Engineer: What surface does the binder cover? The target is a heme NO-binding domain-containing protein from Verrucomicrobiota.

Target sequence: MKGLVFTEFLEMVEEKFGLEVLDRLTSLPCLAEGAAYTSVGNYPHGDMFVMLDELHDAVGLPHKALVLAFSGWLFDAFHRIHPEFFGQIKSSFDFLCGIDSVIHTEVRRLYSDARTPNFEARRLSPDQMVMEYSSWRPFADLAEGLILAATSHFKEDVTIDRQEGVTGDGRSARFVLTLSNQVS

Starting minibinder sequence: MSDREIAMGIRWLRFKMNKAGYVSPEHDRMYRMLVDAAGRSTDAEVKALRPALISAYERVTAEHRARLAQ

Predicted complex (target, then binder):
């Protein structure tokens, strides 16, 4: 998992919960490299679950609420760091359809050998599309949050109907997106 | 500065330097203060963290200089 994910998570923790909570996470003895993450490094994704569990214990918020907050933070960070992925795209549906192509060809090349989640996007109509998430990592909540962040970025009113995968373990999910966007 | 404050400051500054990939003038002043304070401490955790802070500073500074030379 790319070090950028960990450094942005810890930046969010400091901003939202303060230095004491940040220090509590970075002092955990089981973290790789003593939590000295670099944005370009690769680290075990298990560190994210360890930190998420500790954050939940420290602040008393549900795991899903923390993951959704982080997905919004992470989307904004990716927008700042890689504006080239947001170039001439004007809608969330165009963005989400384009992410599948970018992930399979360009993002994987830019971010070295880290395994990426599989996103399959299919447009059903001008106002409806489907996203299929699958990964060996159980991050369907993060995928949902990133979809929500994208629709918010383009200032669109999109509803998401989430259908759990067969295993129900967060390794797969189907998202049906319905646009009711009013550009104003 | 207490030993707890020194240890927390070291972990914080390592995180900030590693994320940024360079050392700002403000963080450089903090580095010098923390290295000095840690050098006077007898606390076992602070003693262990001091060389980790120095290594992080030197690595970040060297990598930044290499990027500027390209």
């Amino acid at each position: 998992m790319k070090g950028l994910v960990f450094t942005e998570f810890l930046e969010m923790v400091e901003e939202k919960f303060g230095l004491e909570v940040l220090d509590r996470l970075t002092s955990l003895p089981c973290l790789a490299e003593g939590a000295a993450y670099t944005s370009v490094g690769n680290y075990p994704h298990g560190d994210m679950f360890v930190m998420l569990d500790e954050l939940h214990d420290a602040v008393g918020l549900p795991h899903k609420a923390l993951v959704l907050a982080f997905s919004g933070w992470l989307f904004d960070a990716f927008h700042r760091i890689h504006p080239e992925f947001f170039g001439q795209i004007k809608s969330s549906f165009d963005f989400l359809c384009g992410i599948d192509s970018v992930i399979h060809t360009e993002v994987r090349r830019l971010y070295s050998d880290a395994r990426t989640p599989n996103f399959e996007a299919r447009r059903l109509s001008p106002d409806q599309m489907v996203m299929e998430y699958s990964s060996w990592r159980p991050f369907a909540d993060l995928a949902e949050g990133l979809i929500l962040a994208a629709t918010s970025h383009f200032k669109e009113d999109v509803t998401i109907d989430r259908q759990e995968g067969v295993t129900g373990d967060g390794r797969s999910a189907r998202f049906v997106l319905t646009l009711s966007n009013q550009v104003s | 500065m207490s030993d707890r404050e020194i240890a927390m400051g070291i972990r914080w500054l390592r995180f900030k330097m590693n994320k940024a990939g360079y050392v700002s003038p403000e963080h450089d002043r903090m580095y010098r203060m923390l290295v000095d304070a840690a050098g006077r401490s007898t606390d076992a955790e602070v003693k262990a963290l001091r060389p980790a802070l120095i290594s992080a500073y030197e690595r970040v500074t060297a990598e930044h200089r290499a990027r500027l030379a390209q």

Analyst: Its first helix lies across a helical patch where the target's acidic E8, E11, E14, E20 and D23 surround L10, L19 and L22, beside a loop running from E33 to S39. Every structure and outcome here is a computed prediction, not a measurement.

Engineer: The binder's K16 forms salt bridges with target E11 and E14. Does K16F improve recognition?

Analyst: No, predicted recognition is far worse, and no reliable binding pose emerges. Phenylalanine probably leaves those carboxylates without a charged partner. The start remains the working design.

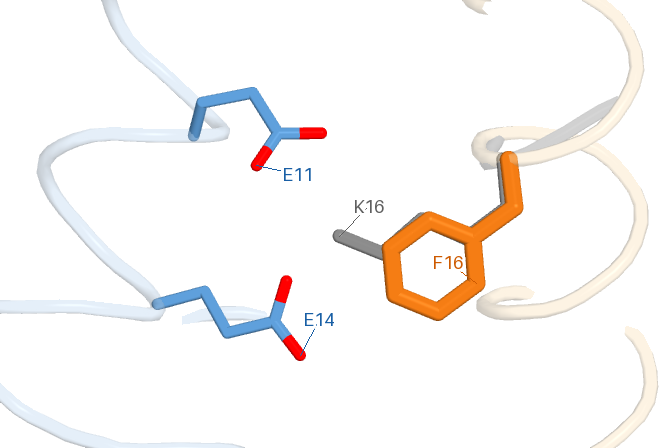
K16F laid onto the earlier pose near E11 and E14, with the old side chain gray, the new one orange and target residues blue. In every panel, a dashed line is a polar contact in that particular model; the text goes by what most predictions agree on, which may be fewer bonds.

Engineer: Consider R14K, where the arginine grazes target E33, G34 and A36. Does it raise, lower or preserve binding?

Analyst: It roughly preserves predicted binding. Lysine makes no lasting contact, and binder K19 loses its salt bridge to target E8, so neither interaction seems essential. R14 stays.

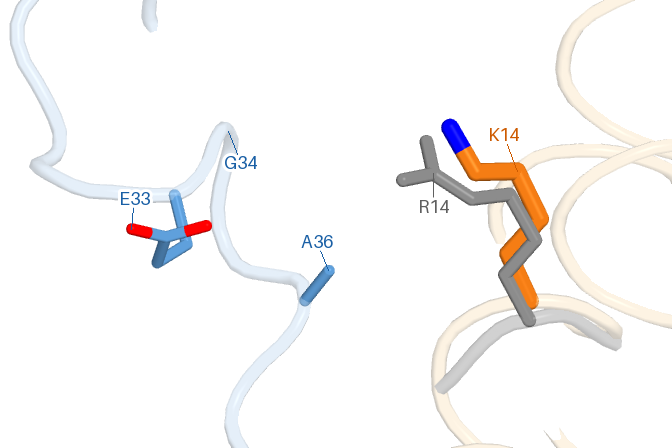
R14K beside target E33, G34 and A36.

Engineer: Binder W12 hydrogen-bonds to target E14 and rests on L19, while K19 lies against target T7 and E11 and pairs with E8. Does W12Y with K19Q retain less affinity than the working design?

Analyst: Yes, less is predicted. Tyrosine keeps the tryptophan's contacts and reaches target L22, while glutamine hydrogen-bonds to E11. But the E8 salt bridge goes, as does the one between binder K16 and target E11. Weaker charge pairing may be responsible, though the mutations can't be separated.

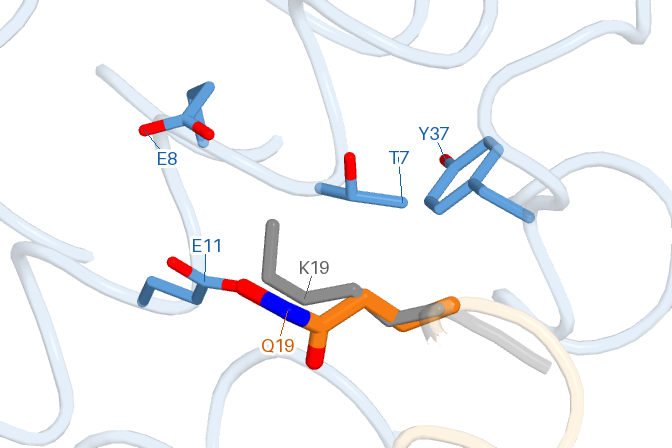
K19Q among target T7, E8, E11 and Y37.

Engineer: Binder F15 nestles among target T7, L10, E11 and L22. Does F15S improve recognition?

Analyst: No, modelled recognition worsens. Serine only brushes L10, presumably leaving the ring's largely hydrophobic seat empty.

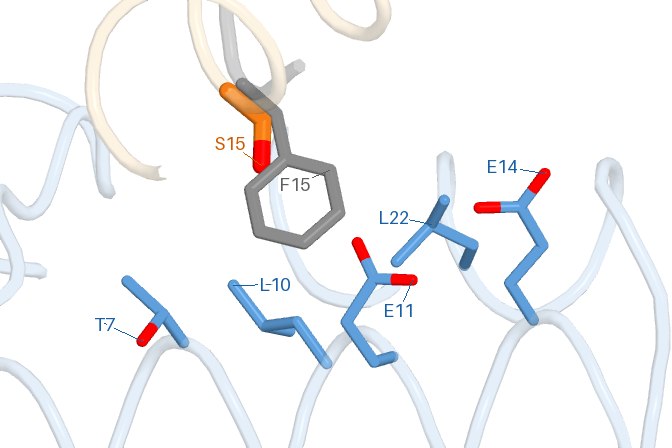
F15S facing target T7, L10, E11, E14 and L22.

Engineer: Take F15W, in that same seat. What happens to binding?

Analyst: Predicted binding falls sharply, with no dependable pose. Tryptophan may be too bulky, which together with serine suggests a close fit around phenylalanine.

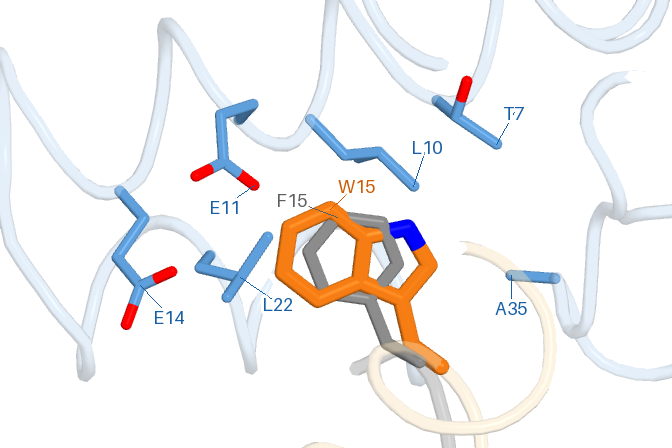
F15W near target T7, L10, E11 and L22.

Engineer: Binder R11 forms a salt bridge with target D23 and leans on S27. Does R11K retain less affinity?

Analyst: Yes, far less is expected, and the placement becomes uncertain. Lysine keeps the charge, so arginine's reach and flat, hydrogen-bonding tip probably matter.

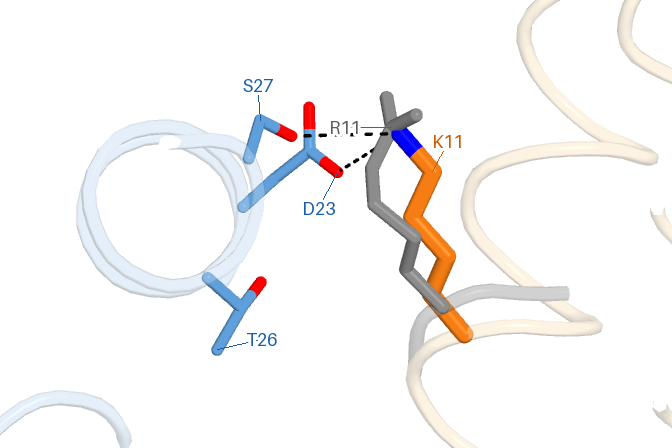
R11K beside target D23, T26 and S27.

Engineer: K16P and K19H together replace the lysines facing target E8, E11 and E14. Does recognition improve?

Analyst: No, it is predicted to be much worse, without a trustworthy pose. Proline disrupts helices and histidine is mostly neutral, so either could be responsible.

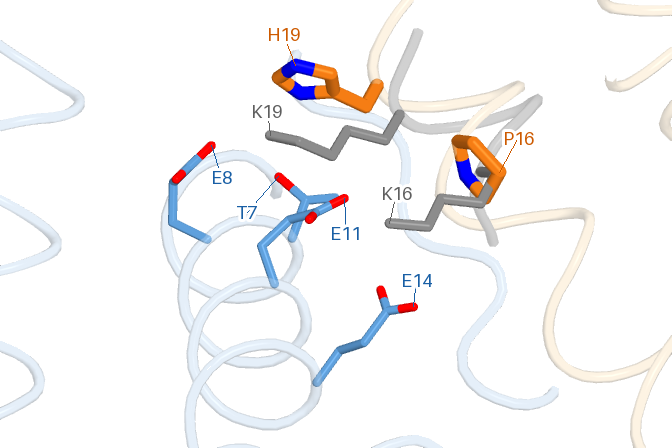
K16P and K19H laid onto the earlier pose near target T7, E8, E11 and E14.

Engineer: Consider N18R with K19M. The asparagine skims target A36, Y37 and T38, and the lysine pairs with E8. Which way does binding go?

Analyst: Far down in the prediction, with no convincing pose. Methionine drops the lysine's charge, and arginine might crowd the loop, but neither is tested alone.

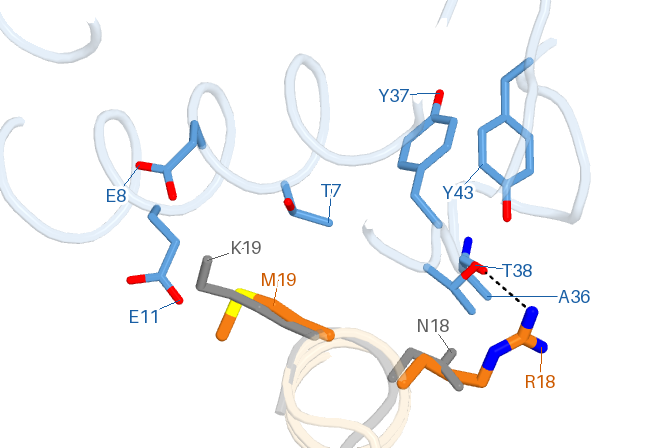
N18R and K19M near target T7, E8, E11, A36, Y37 and T38.

Engineer: F15Y with N18D changes the ring against target L10 and L22 and the asparagine by the loop. Does it retain less affinity?

Analyst: Yes, far less by computation, and the binder has no clear placement. A buried hydroxyl could be costly, as could a new negative charge near an acidic surface.

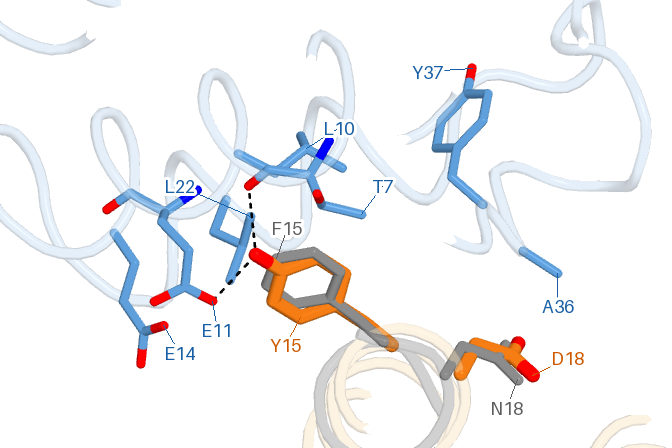
F15Y and N18D near target T7, L10, E11, L22, A36 and Y37.

Engineer: R11L and K19L replace the partners of target D23 and E8. Is recognition better?

Analyst: No, predicted recognition is far poorer, with no settled pose. Leucines cannot form salt bridges, which likely explains it. The working design is still the start.

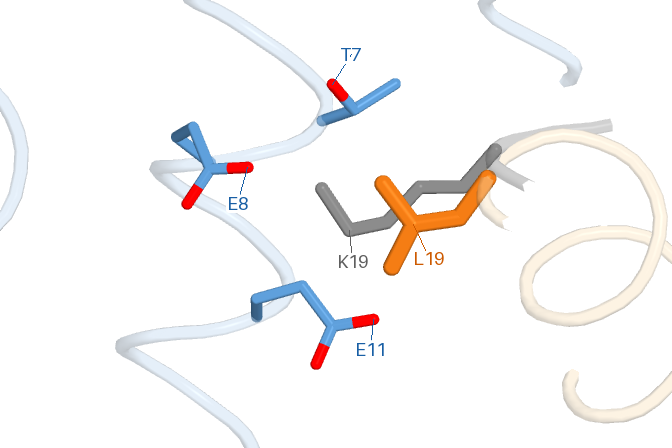
K19L laid onto the earlier pose beside target T7, E8 and E11.

Engineer: Consider R4H with R32Y. R4 pairs with target E20, while R32, on the binder's second helix, has no regular target contact. What happens to binding?

Analyst: Predicted binding rises, and both mutations enter the working design. Histidine hydrogen-bonds to E20 and tyrosine stays off the target, so the contacts don't explain the gain.

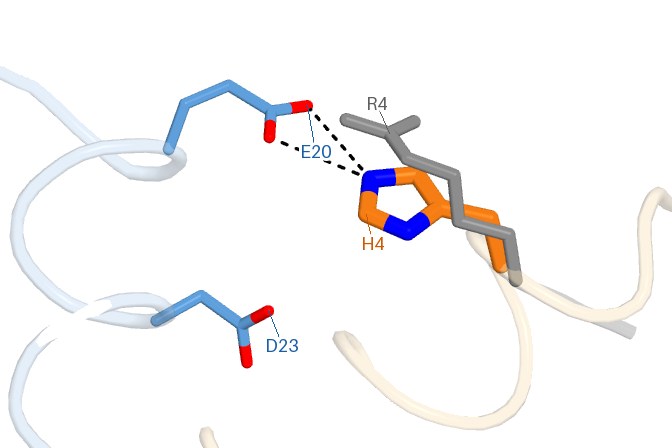
R4H beside target E20 and D23.

Engineer: A56, on the binder's third helix, has no lasting target contact. Does A56D retain less affinity than the working design?

Analyst: No, it is predicted to hold far more, and A56D is carried forward. Aspartate only grazes target A36. Elsewhere, binder K19 gains a salt bridge to target E11, and binder W12 leaves target L19. The benefit may be indirect, perhaps through a shift in how the helices sit.

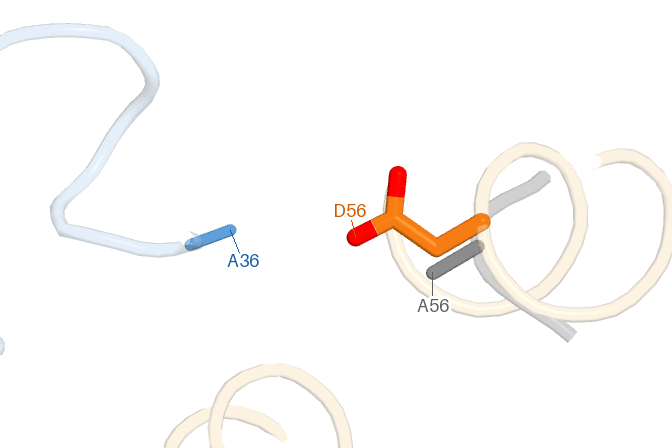
A56D near target A36.

Engineer: H4 hydrogen-bonds to target E20. Does reverting it with H4R improve recognition?

Analyst: No, modelled recognition is essentially unaffected, although the salt bridge returns. That hints that R32Y supplied the earlier gain, though A56D has since changed the background. H4 stays.

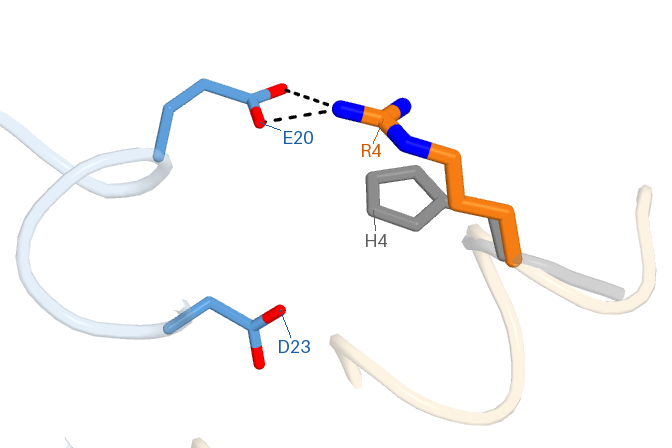
H4R beside target E20 and D23.

Engineer: Binder K19 now lies against target T7 and E11, pairs with E11 and makes a backbone hydrogen bond with S39. Does K19T raise, lower or preserve binding?

Analyst: It lowers predicted binding greatly. Threonine keeps only the T7 contact, and binder H4 loses its bond to target E20. A short, neutral side chain apparently cannot stand in for lysine here.

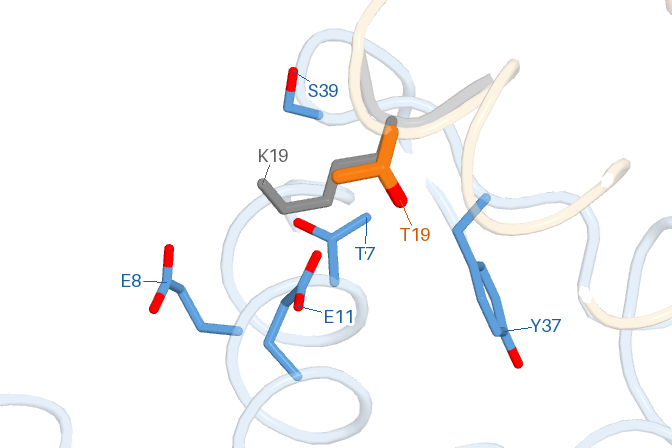
K19T among target T7, E8, E11, Y37 and S39.

Engineer: Binder M8 rests against target D23. Does M8R retain less affinity?

Analyst: No, expected affinity is about the same. Arginine keeps that contact and adds a salt bridge to target E20, but an exposed charge pair may gain little over contact with water. M8 stays.

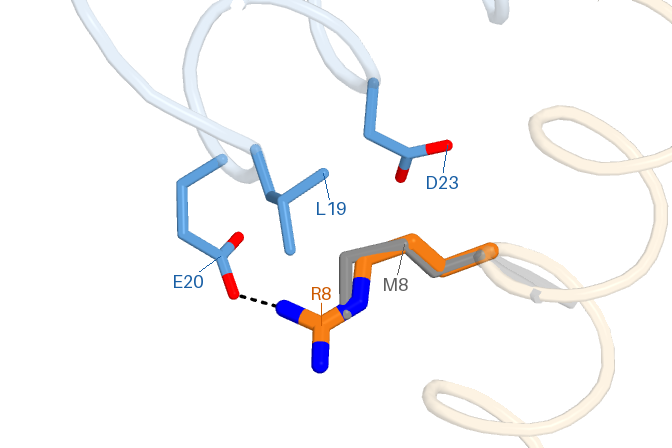
M8R near target L19, E20 and D23.

Engineer: Does K19R, replacing the lysine paired with target E11, improve recognition?

Analyst: No, predicted recognition is about unchanged. Arginine keeps the lysine's contacts and also pairs with target E8, while binder H4 loses its bond to E20. Either long, positive side chain seems to serve, and K19 stays.

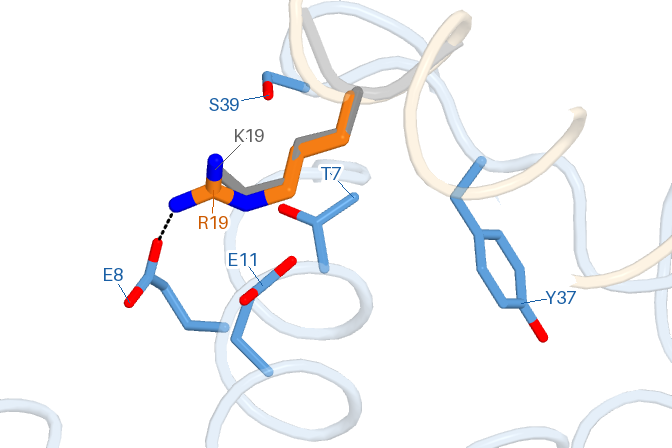
K19R among target T7, E8, E11, Y37 and S39.

Engineer: Binder N18 now sits against target A36 and T38. What does N18M do to binding?

Analyst: It roughly preserves it in the model. Methionine touches the same residues, suggesting the amide is dispensable. N18 stays.

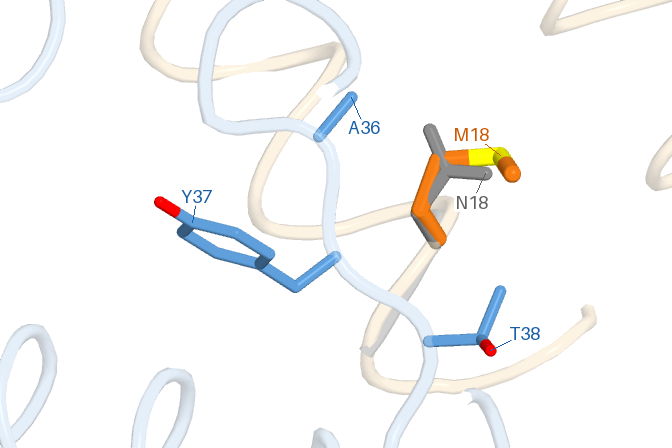
N18M beside target A36, Y37 and T38.

Engineer: K19Q with R59I replaces the partner of target E11 and a third-helix arginine that skims T38. Does it retain less affinity?

Analyst: Yes, far less is predicted. Glutamine hydrogen-bonds to E11 and makes backbone bonds with target Y37 and S39, but the salt bridge is gone, and isoleucine has no lasting contact. The lost charge at 19 fits the other designs, though R59I may contribute.

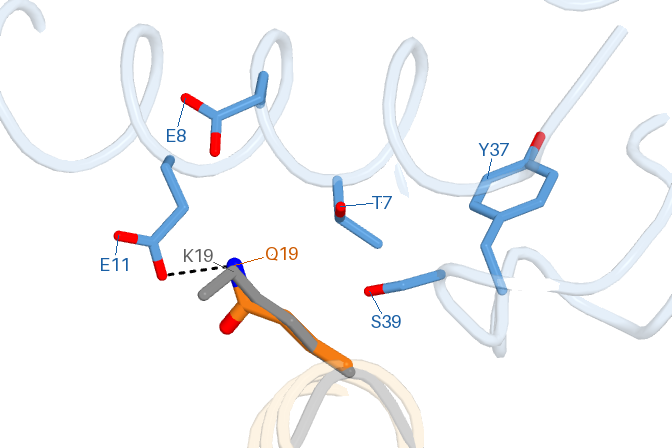
K19Q among target T7, E8, E11, Y37 and S39.

Engineer: Which design comes out best overall?

Analyst: The one carrying R4H, R32Y and A56D. It is predicted to bind far better than the start, with a confidently modelled interface.

Final sequence: MSDHEIAMGIRWLRFKMNKAGYVSPEHDRMYYMLVDAAGRSTDAEVKALRPALISDYERVTAEHRARLAQ

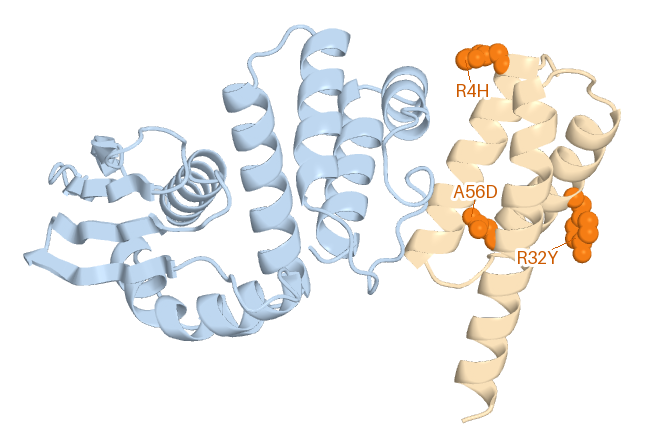
The final complex, with the target pale blue, the binder pale orange and side chains that differ from the start as orange spheres.

Engineer: So what does this target want from a binder?

Analyst: The predictions favor a helix with a well-fitted phenylalanine at 15, against target L10 and L22, flanked by positive charges: arginine at 11 for D23, lysine at 16 for E11 and E14, and lysine or arginine at 19 for E11. Binder W12 adds a hydrogen bond to target E14, while positions 4, 8, 14 and 18 each tolerate an alternative. Beyond that helix, they favor aspartate at 56 and possibly tyrosine at 32. They argue against shrinking or enlarging F15, swapping R11 even for lysine, and removing the charge at 16 or 19.